Biochemist: The target is orotate phosphoribosyltransferase from Actinomycetota: MRRGIDLLSENRLRLSREEALAELRADIVRAAYVEGDFVFASGLRRGYYFDKYLFETRPAILRRLARFLAELVPEGTERLVAPALGAVALGTAISLESGLPLAIVRPDPEPGSPRAIEGELYAGENVALIEDVVVTGGRALRAISRVREAGANARHAVAVLDRREGAEERFAEHSASYAYLFTPEDLGID

The starting binder is a nanobody: QVQLQESGGGLVQPGGSLRLSCAASGFTFSSRDMRWYRQAPGEEREFVAFISSKGSVTNYADSVKGRFTISRDNGKNTLYLQMNSLKPEDTAVYFCVALLLGGRRSWGQGTQVTVSS

Backbone model:
């Protein structure tokens, strides 16, 4: 009787990678897509808002993001780099999942501190840049430039969402490869 | 069982044209962004062109802008690359690439393009 129960638990359905990604996508939308009448600083008006902080601060979502993003980090990567603030939580979760150490890139160094990078970073290290949402890639490329100025090999970026504003071409022009989990179409946001 | 099969490569004179095709199966082609990459002997794979799932967004490497046109036919599950004004520098193996949900890339076997002077 007890062994029969053990066999039934072993027959439990397991989600495929595609099914797990579909569930994650749905949870992200449920968490982060907010309907309303929004006017943005650009003057753009929309009937919705997509807030990356609403999904990346949820532990069940963040843990799954980290697992899938860790798959996209190239073999031979020695350290992760995340620009503050938006990517730090994500970079930390990926660091825990992969076992890779994390450094943080400051967007604006504080007065009296010439370092743009917090934590350890060594010349010649192969690093991957972690982003949450990429629009044009400009922010990510500035972070890559700062990591390269410190002597590290920053040749790869990974992101949760690419907003389709030419980032892949821009990364290629700067000798960096680029991978992302979702498009706006995948998430139902235009 | 994602499959990408390129065709249409060959030998062409400088200034000539070729049209590459990529037949896709094993995934929902109309929902995925598609790309062409190329690799010359002894070099790393190089981005050539990008097209969004619905065809509304395209991007090109600077080296091919104005000469190459990426397109897709979602009804036939086929990606295309029209290559005009070909140069010896365009000699490479050309790969069709799909970015699948979750960021994994699936690569075709490649088709050889040779531009001989």
């Amino acid at each position: 009787m007890r062994r029969g129960i053990d066999l039934l638990s072993e027959n439990r359905l397991r989600l495929s990678r595609e099914e797990a990604l579909a569930e994650l996508r749905a949870d992200i939308v449920r968490a982060a897509y907010v309907e309303g009448d929004f006017v943005f600083a650009s003057g753009l008006r929309r009937g919705y808002y997509f807030d990356k902080y609403l999904f990346e601060t949820r532990p069940a979502i963040l843990r799954r993001l980290a697992r899938f993003l860790a798959e996209l980090v190239p073999e031979g990567t020695e350290r992760l780099v995340a620009p503050a603030l938006g990517a730090v939580a994500l970079g930390t979760a990926i660091s825990l999942e992969s076992g890779l150490p994390l450094a943080i890139v400051r967007p604006d160094p504080e007065p009296g501190s010439p370092r743009a990078i917090e934590g350890e970073l060594y010349a010649g290290e192969n690093v991957a840049l972690i982003e949450d949402v990429v629009v044009t890639g400009g922010r990510a490329l500035r972070a890559i430039s700062r990591v390269r100025e410190a002597g590290a090999n920053a040749r790869h970026a990974v992101a949760v969402l690419d907003r389709r504003e030419g980032a892949e071409e821009r990364f290629a022009e700067h000798s960096a490869s680029y991978a992302y989990l979702f498009t706006p179409e995948d998430l139902g946001i235009d | 069982q994602v499959q990408l099969q390129e065709s249409g490569g060959g030998l062409v004179q400088p200034g000539g044209s070729l049209r590459l095709s990529c037949a896709a199966s094993g995934f929902t082609f109309s929902s995925r962004d598609m790309r062409w990459y190329r690799q010359a002997p002894g070099e790393e794979r190089e981005f050539v062109a990008f097209i969004s799932s619905k065809g509304s967004v395209t991007n090109y490497a600077d080296s091919v802008k104005g000469r190459f046109t990426i397109s897709r036919d979602n009804g036939k599950n086929t990606l295309y690359l029209q290559m005009n004004s070909l140069k010896p520098e365009d000699t490479a193996v050309y790969f069709c690439v799909a970015l699948l949900l979750g960021g994994r890339r699936s690569w075709g076997q490649g088709t050889q393009v040779t531009v001989s002077s």

Where do they meet?

Structural biologist: At a target surface combining acidic helical residues (E168, E169, D186), a strand carrying Y180, hydrophobic L21 and F182, and basic R17 and R164. Numbering is sequential along each chain, without an antibody scheme. All structures and binding effects here are computed, not measured in a laboratory.

Biochemist: The first step is L99M, in the nanobody's CDR3, where leucine rests against target Y180. What happens?

Structural biologist: It ranks lower. Methionine makes no lasting contact, and binder S52 leaves target R164. The branched leucine probably fits against the ring better.

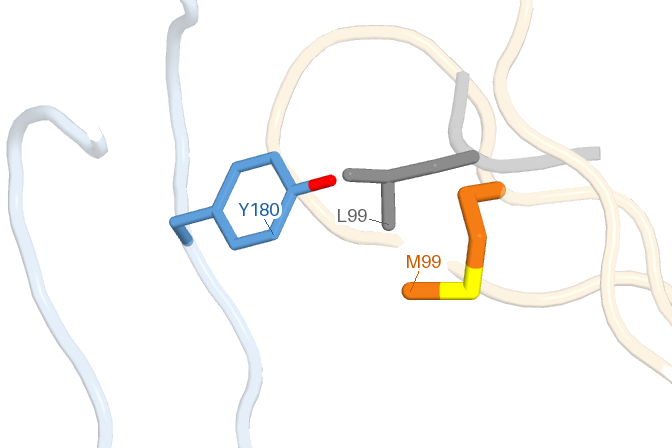
L99M beside target Y180, with the old side chain gray, the new one orange and target residues blue. In every panel, a dashed line is a polar contact in that particular model; the text counts only contacts that most of the models share.

Biochemist: What about N59D in CDR2? The asparagine lies against target E169.

Structural biologist: The calculation strongly disfavors it and finds no reliable binding arrangement. A carboxylate beside E169 would plausibly be repelled.

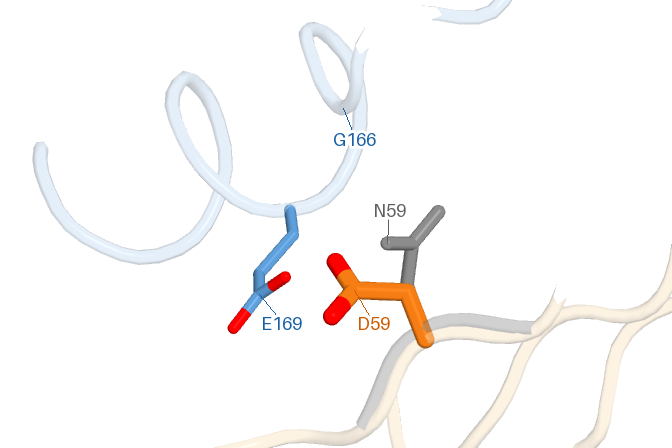
N59D overlaid on the parent's pose, with target G166 and E169.

Biochemist: In CDR3, L101 touches target L21, F182 and D186, and its backbone hydrogen-bonds to target R17. How does L101M fare?

Structural biologist: It is predicted to boost binding and joins the parent sequence. Methionine keeps F182 and D186 but loses the other contacts, and binder D33 loses its hydrogen bond to target Y180. However, binder S53 now bonds to target R164, and binder G103 pairs backbones with Y180. The flexible side chain may let the loop settle against the strand.

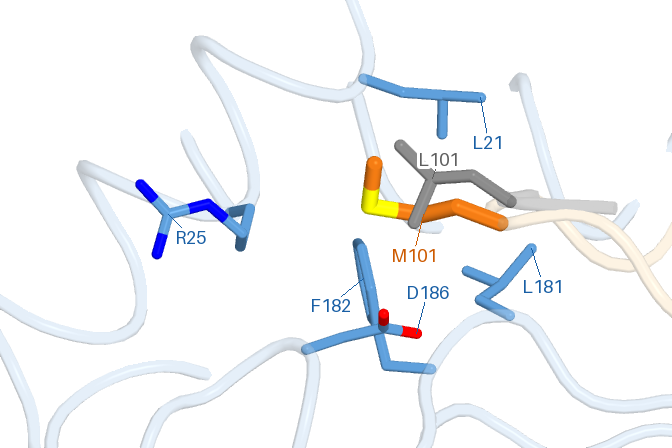
L101M among target L21, R25, L181, F182 and D186.

Biochemist: R35 in CDR1 forms a salt bridge with target E168 and a hydrogen bond with target Y180. And R35Y?

Structural biologist: It comes out far behind in the prediction. Tyrosine only grazes those residues, and binder Y37 and F47 also let go of E168. A neutral ring cannot replace the charge pair, which seems to support neighboring contacts.

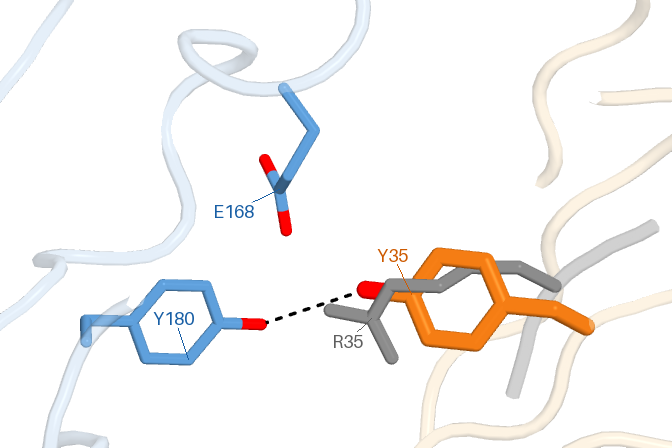
R35Y with target E168 and Y180.

Biochemist: Back at N59, which leans on target E169, what does N59K do?

Structural biologist: It is predicted to be very harmful. Lysine touches E169 without forming a salt bridge. Binder D33 regains its bond to target Y180, but binder R35 and Y37 lose contacts with target E168. Since both charges fare badly here, asparagine's size and neutrality may be what fits.

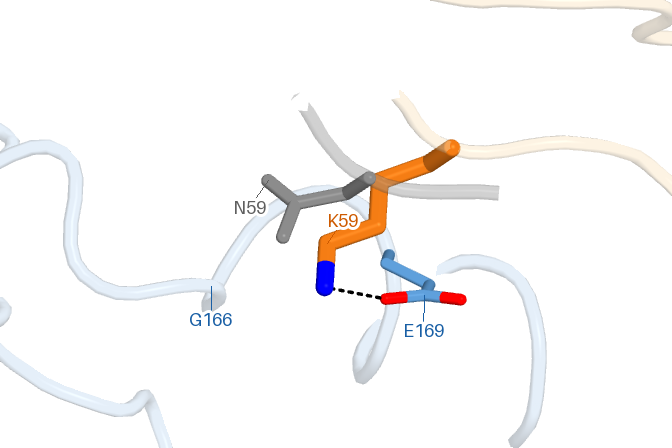
N59K with target G166 and E169.

Biochemist: This step combines S53A in CDR2 with G102F in CDR3. The serine hydrogen-bonds to target R164, and the glycine's backbone to target R17 and L181.

Structural biologist: The pair ranks far lower, without a dependable model of the complex. Alanine lacks the hydroxyl, and phenylalanine may crowd a close backbone approach. Either could be responsible.

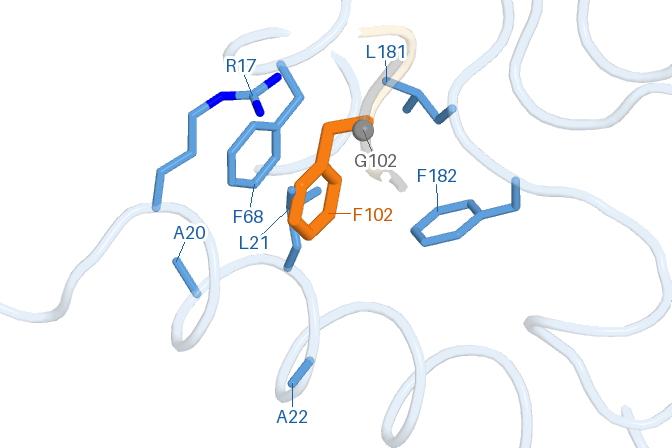
G102F overlaid on the parent's pose, with target R17, A20, L21, A22, F68, L181 and F182.

Biochemist: What of D33T in CDR1, where aspartate makes a salt bridge with target R164?

Structural biologist: It is predicted to diminish binding sharply, and no convincing pose emerges. Threonine cannot balance the arginine's charge, which suggests that this bridge is an anchor.

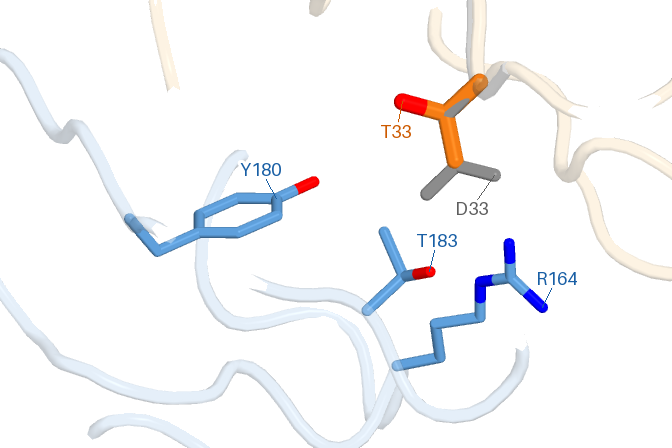
D33T overlaid on the parent's pose, with target R164, Y180 and T183.

Biochemist: Now take L99F with L100P in CDR3. L99 sits against target Y180, while L100 just brushes target L181.

Structural biologist: Together they are heavily disfavored by the calculation, which cannot place the nanobody with confidence. The ring may be too bulky, or proline may distort the loop; their effects cannot be separated.

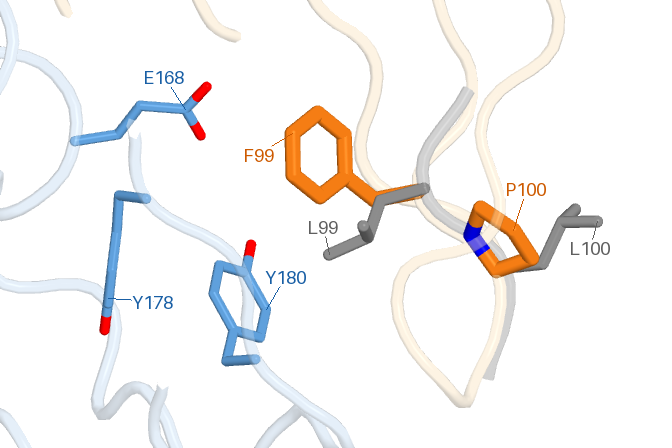
L99F and L100P overlaid on the parent's pose, with target E168, Y178 and Y180.

Biochemist: And S53D with L99R? These replace the serine bonded to target R164 and the leucine against target Y180.

Structural biologist: That combination falls far behind in the prediction, with its placement uncertain. Aspartate might seem a natural partner for R164, but it could clash electrostatically with nearby binder D33. Arginine, meanwhile, puts charge at a hydrophobic contact. Neither can be singled out.

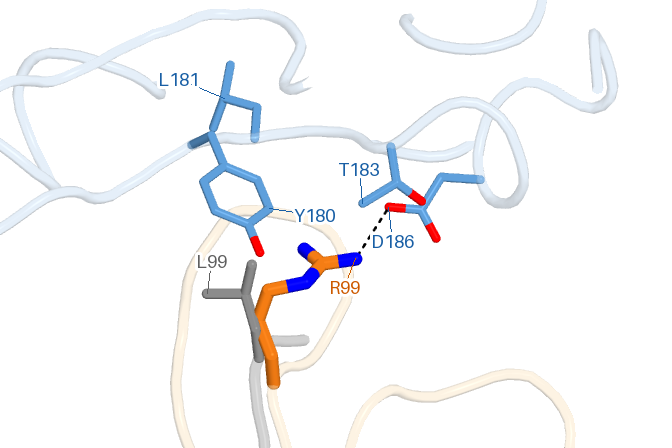
L99R with target Y180, L181, T183 and D186.

Biochemist: Next come S31R in CDR1 and S52I in CDR2. S31 has no stable partner, and S52 touches target R164.

Structural biologist: They are predicted to be helpful, and both enter the parent sequence. R31 forms a salt bridge with target E185, while I52 lies against R164. The added charge pair may help, as may more nonpolar surface along the arginine's stem, but the credit cannot be divided.

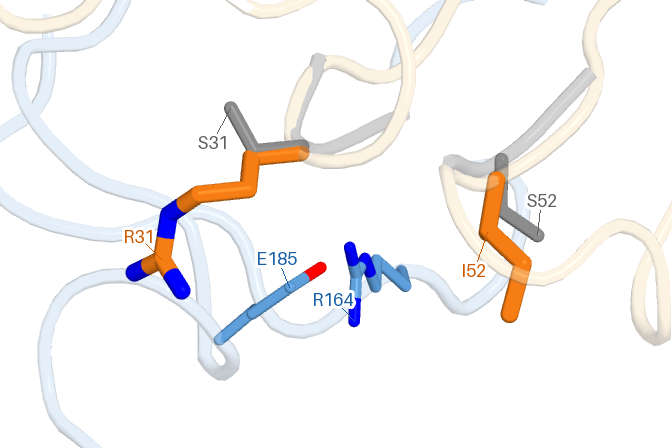
S52I and S31R with target R164 and E185.

Biochemist: How about S30N in CDR1 and V57T in CDR2? The serine skims target E185, and the valine skims target R164.

Structural biologist: The pair ranks higher and is carried into the parent sequence. Both new residues remain just as marginal, so the contacts do not explain the gain.

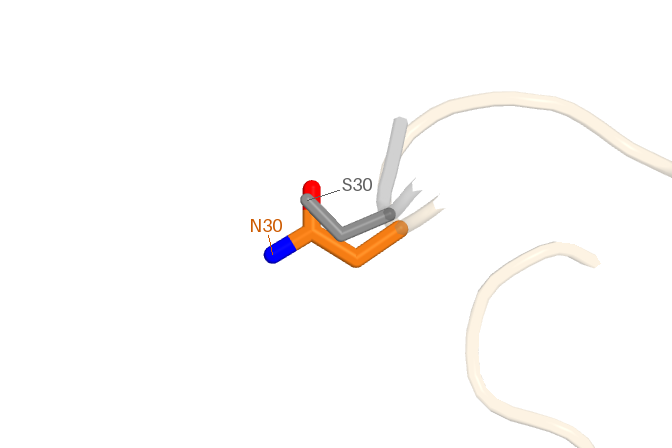
S30N, with no target residue close enough to be drawn.

Biochemist: Consider S53D with L100K. S53 now hydrogen-bonds to both R164 and E185 on the target, and L100 still only brushes target L181.

Structural biologist: The calculation strongly disfavors this step and settles on no trustworthy pose. A serine hydroxyl can both donate and accept hydrogen bonds, whereas aspartate would probably repel E185. Lysine might also disturb CDR3, so the cause stays open.

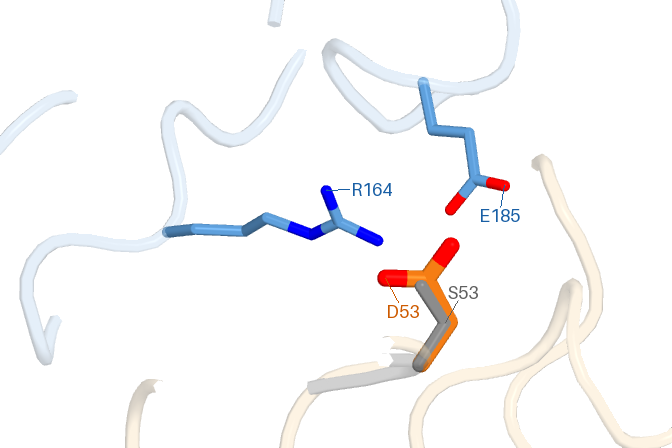
S53D overlaid on the parent's pose, with target R164 and E185.

Biochemist: What about N59L plus G102D? N59 contacts target E169, and the G102 backbone bonds to target R17 and L181.

Structural biologist: They are predicted to weaken binding greatly, leaving the complex poorly defined. Leucine removes a polar group beside E169, and aspartate adds bulk and charge near target E71 and L72. Both fit earlier losses involving these positions, though neither mutation is isolated.

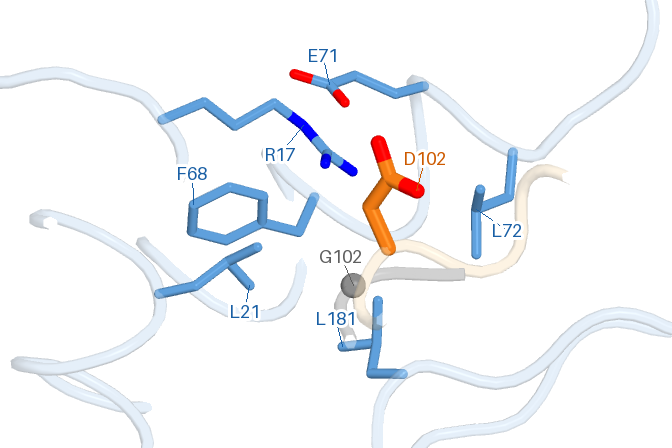
G102D overlaid on the parent's pose, with target R17, L21, F68, E71, L72 and L181.

Biochemist: R35 still holds target E168 by a salt bridge and target Y180 by a hydrogen bond. What does R35K give?

Structural biologist: It ranks much lower. Lysine keeps the bridge but loses the bond to Y180. Binder F50 gains contact with E168, while binder Y37 and F47 lose theirs, and F47 also leaves target E169. Charge alone seems insufficient: arginine's broad guanidinium group can engage both partners, which neither lysine nor tyrosine manages.

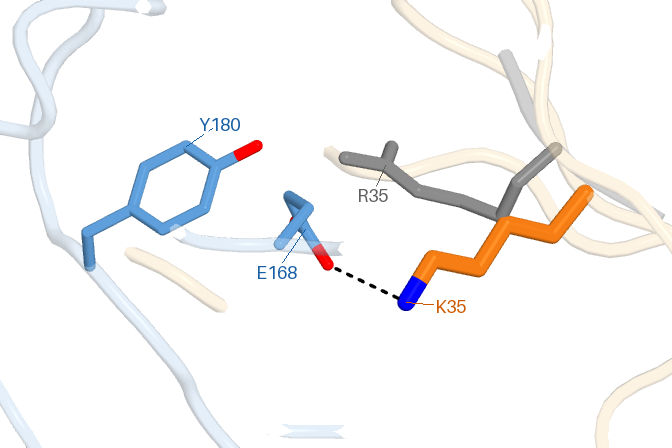
R35K with target E168 and Y180.

Biochemist: In CDR3, R104 forms a salt bridge with target E71 and lies against target R17 despite their like charges. And R104P?

Structural biologist: It is predicted to be severely harmful, with no credible docking arrangement. Proline removes the bridge and restricts the backbone, probably outweighing any relief from repulsion.

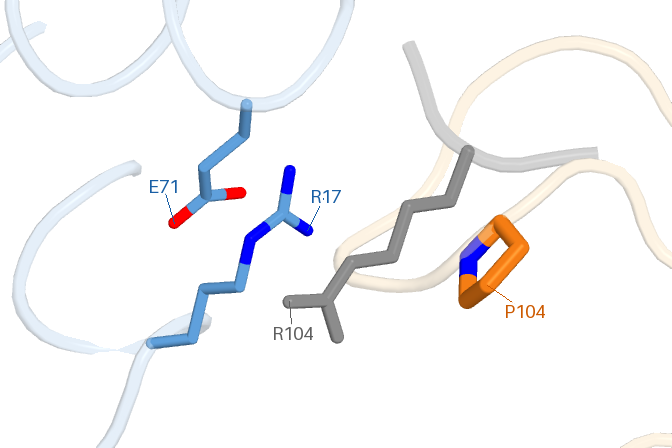
R104P overlaid on the parent's pose, with target R17 and E71.

Biochemist: Which design is best overall?

Structural biologist: The one carrying S30N, S31R, S52I, V57T and L101M, which ranks far higher than the start and has a confidently predicted interface: QVQLQESGGGLVQPGGSLRLSCAASGFTFNRRDMRWYRQAPGEEREFVAFIISKGSTTNYADSVKGRFTISRDNGKNTLYLQMNSLKPEDTAVYFCVALLMGGRRSWGQGTQVTVSS

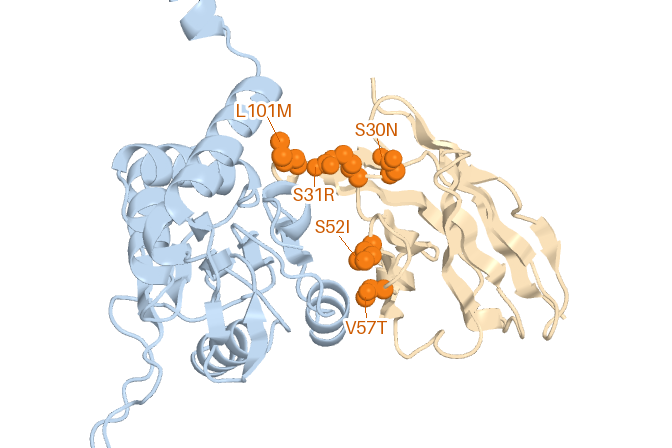
The final complex, with the target pale blue, the binder pale orange and side chains that differ from the start as orange spheres.

Biochemist: So what does this target want from a binder?

Structural biologist: The predictions favor precisely placed charges: binder D33 against target R164, R35 against target E168 and Y180, and R104 against target E71. Binder R32, K65 and R105 add salt bridges to target D186, E169 and E168, respectively, though no step varies them. R31 opposite target E185 and I52 against target R164 are favored as a pair, as are the peripheral N30 and T57.

In CDR3, the models prefer leucine at 99 against target Y180 and methionine at 101, which in the final complex touches target L21, F182 and D186. Binder glycines 102 and 103 pair backbones with target L181 and Y180. In CDR2, neutral, polar S53 and N59 look worth keeping.

The predictions argue against either charge at binder position 59, replacing R35 even with lysine, removing the D33 charge, or putting proline at 104. Side chains at 102 and replacements at 53 or 100 also look risky, although that evidence comes only from paired mutations.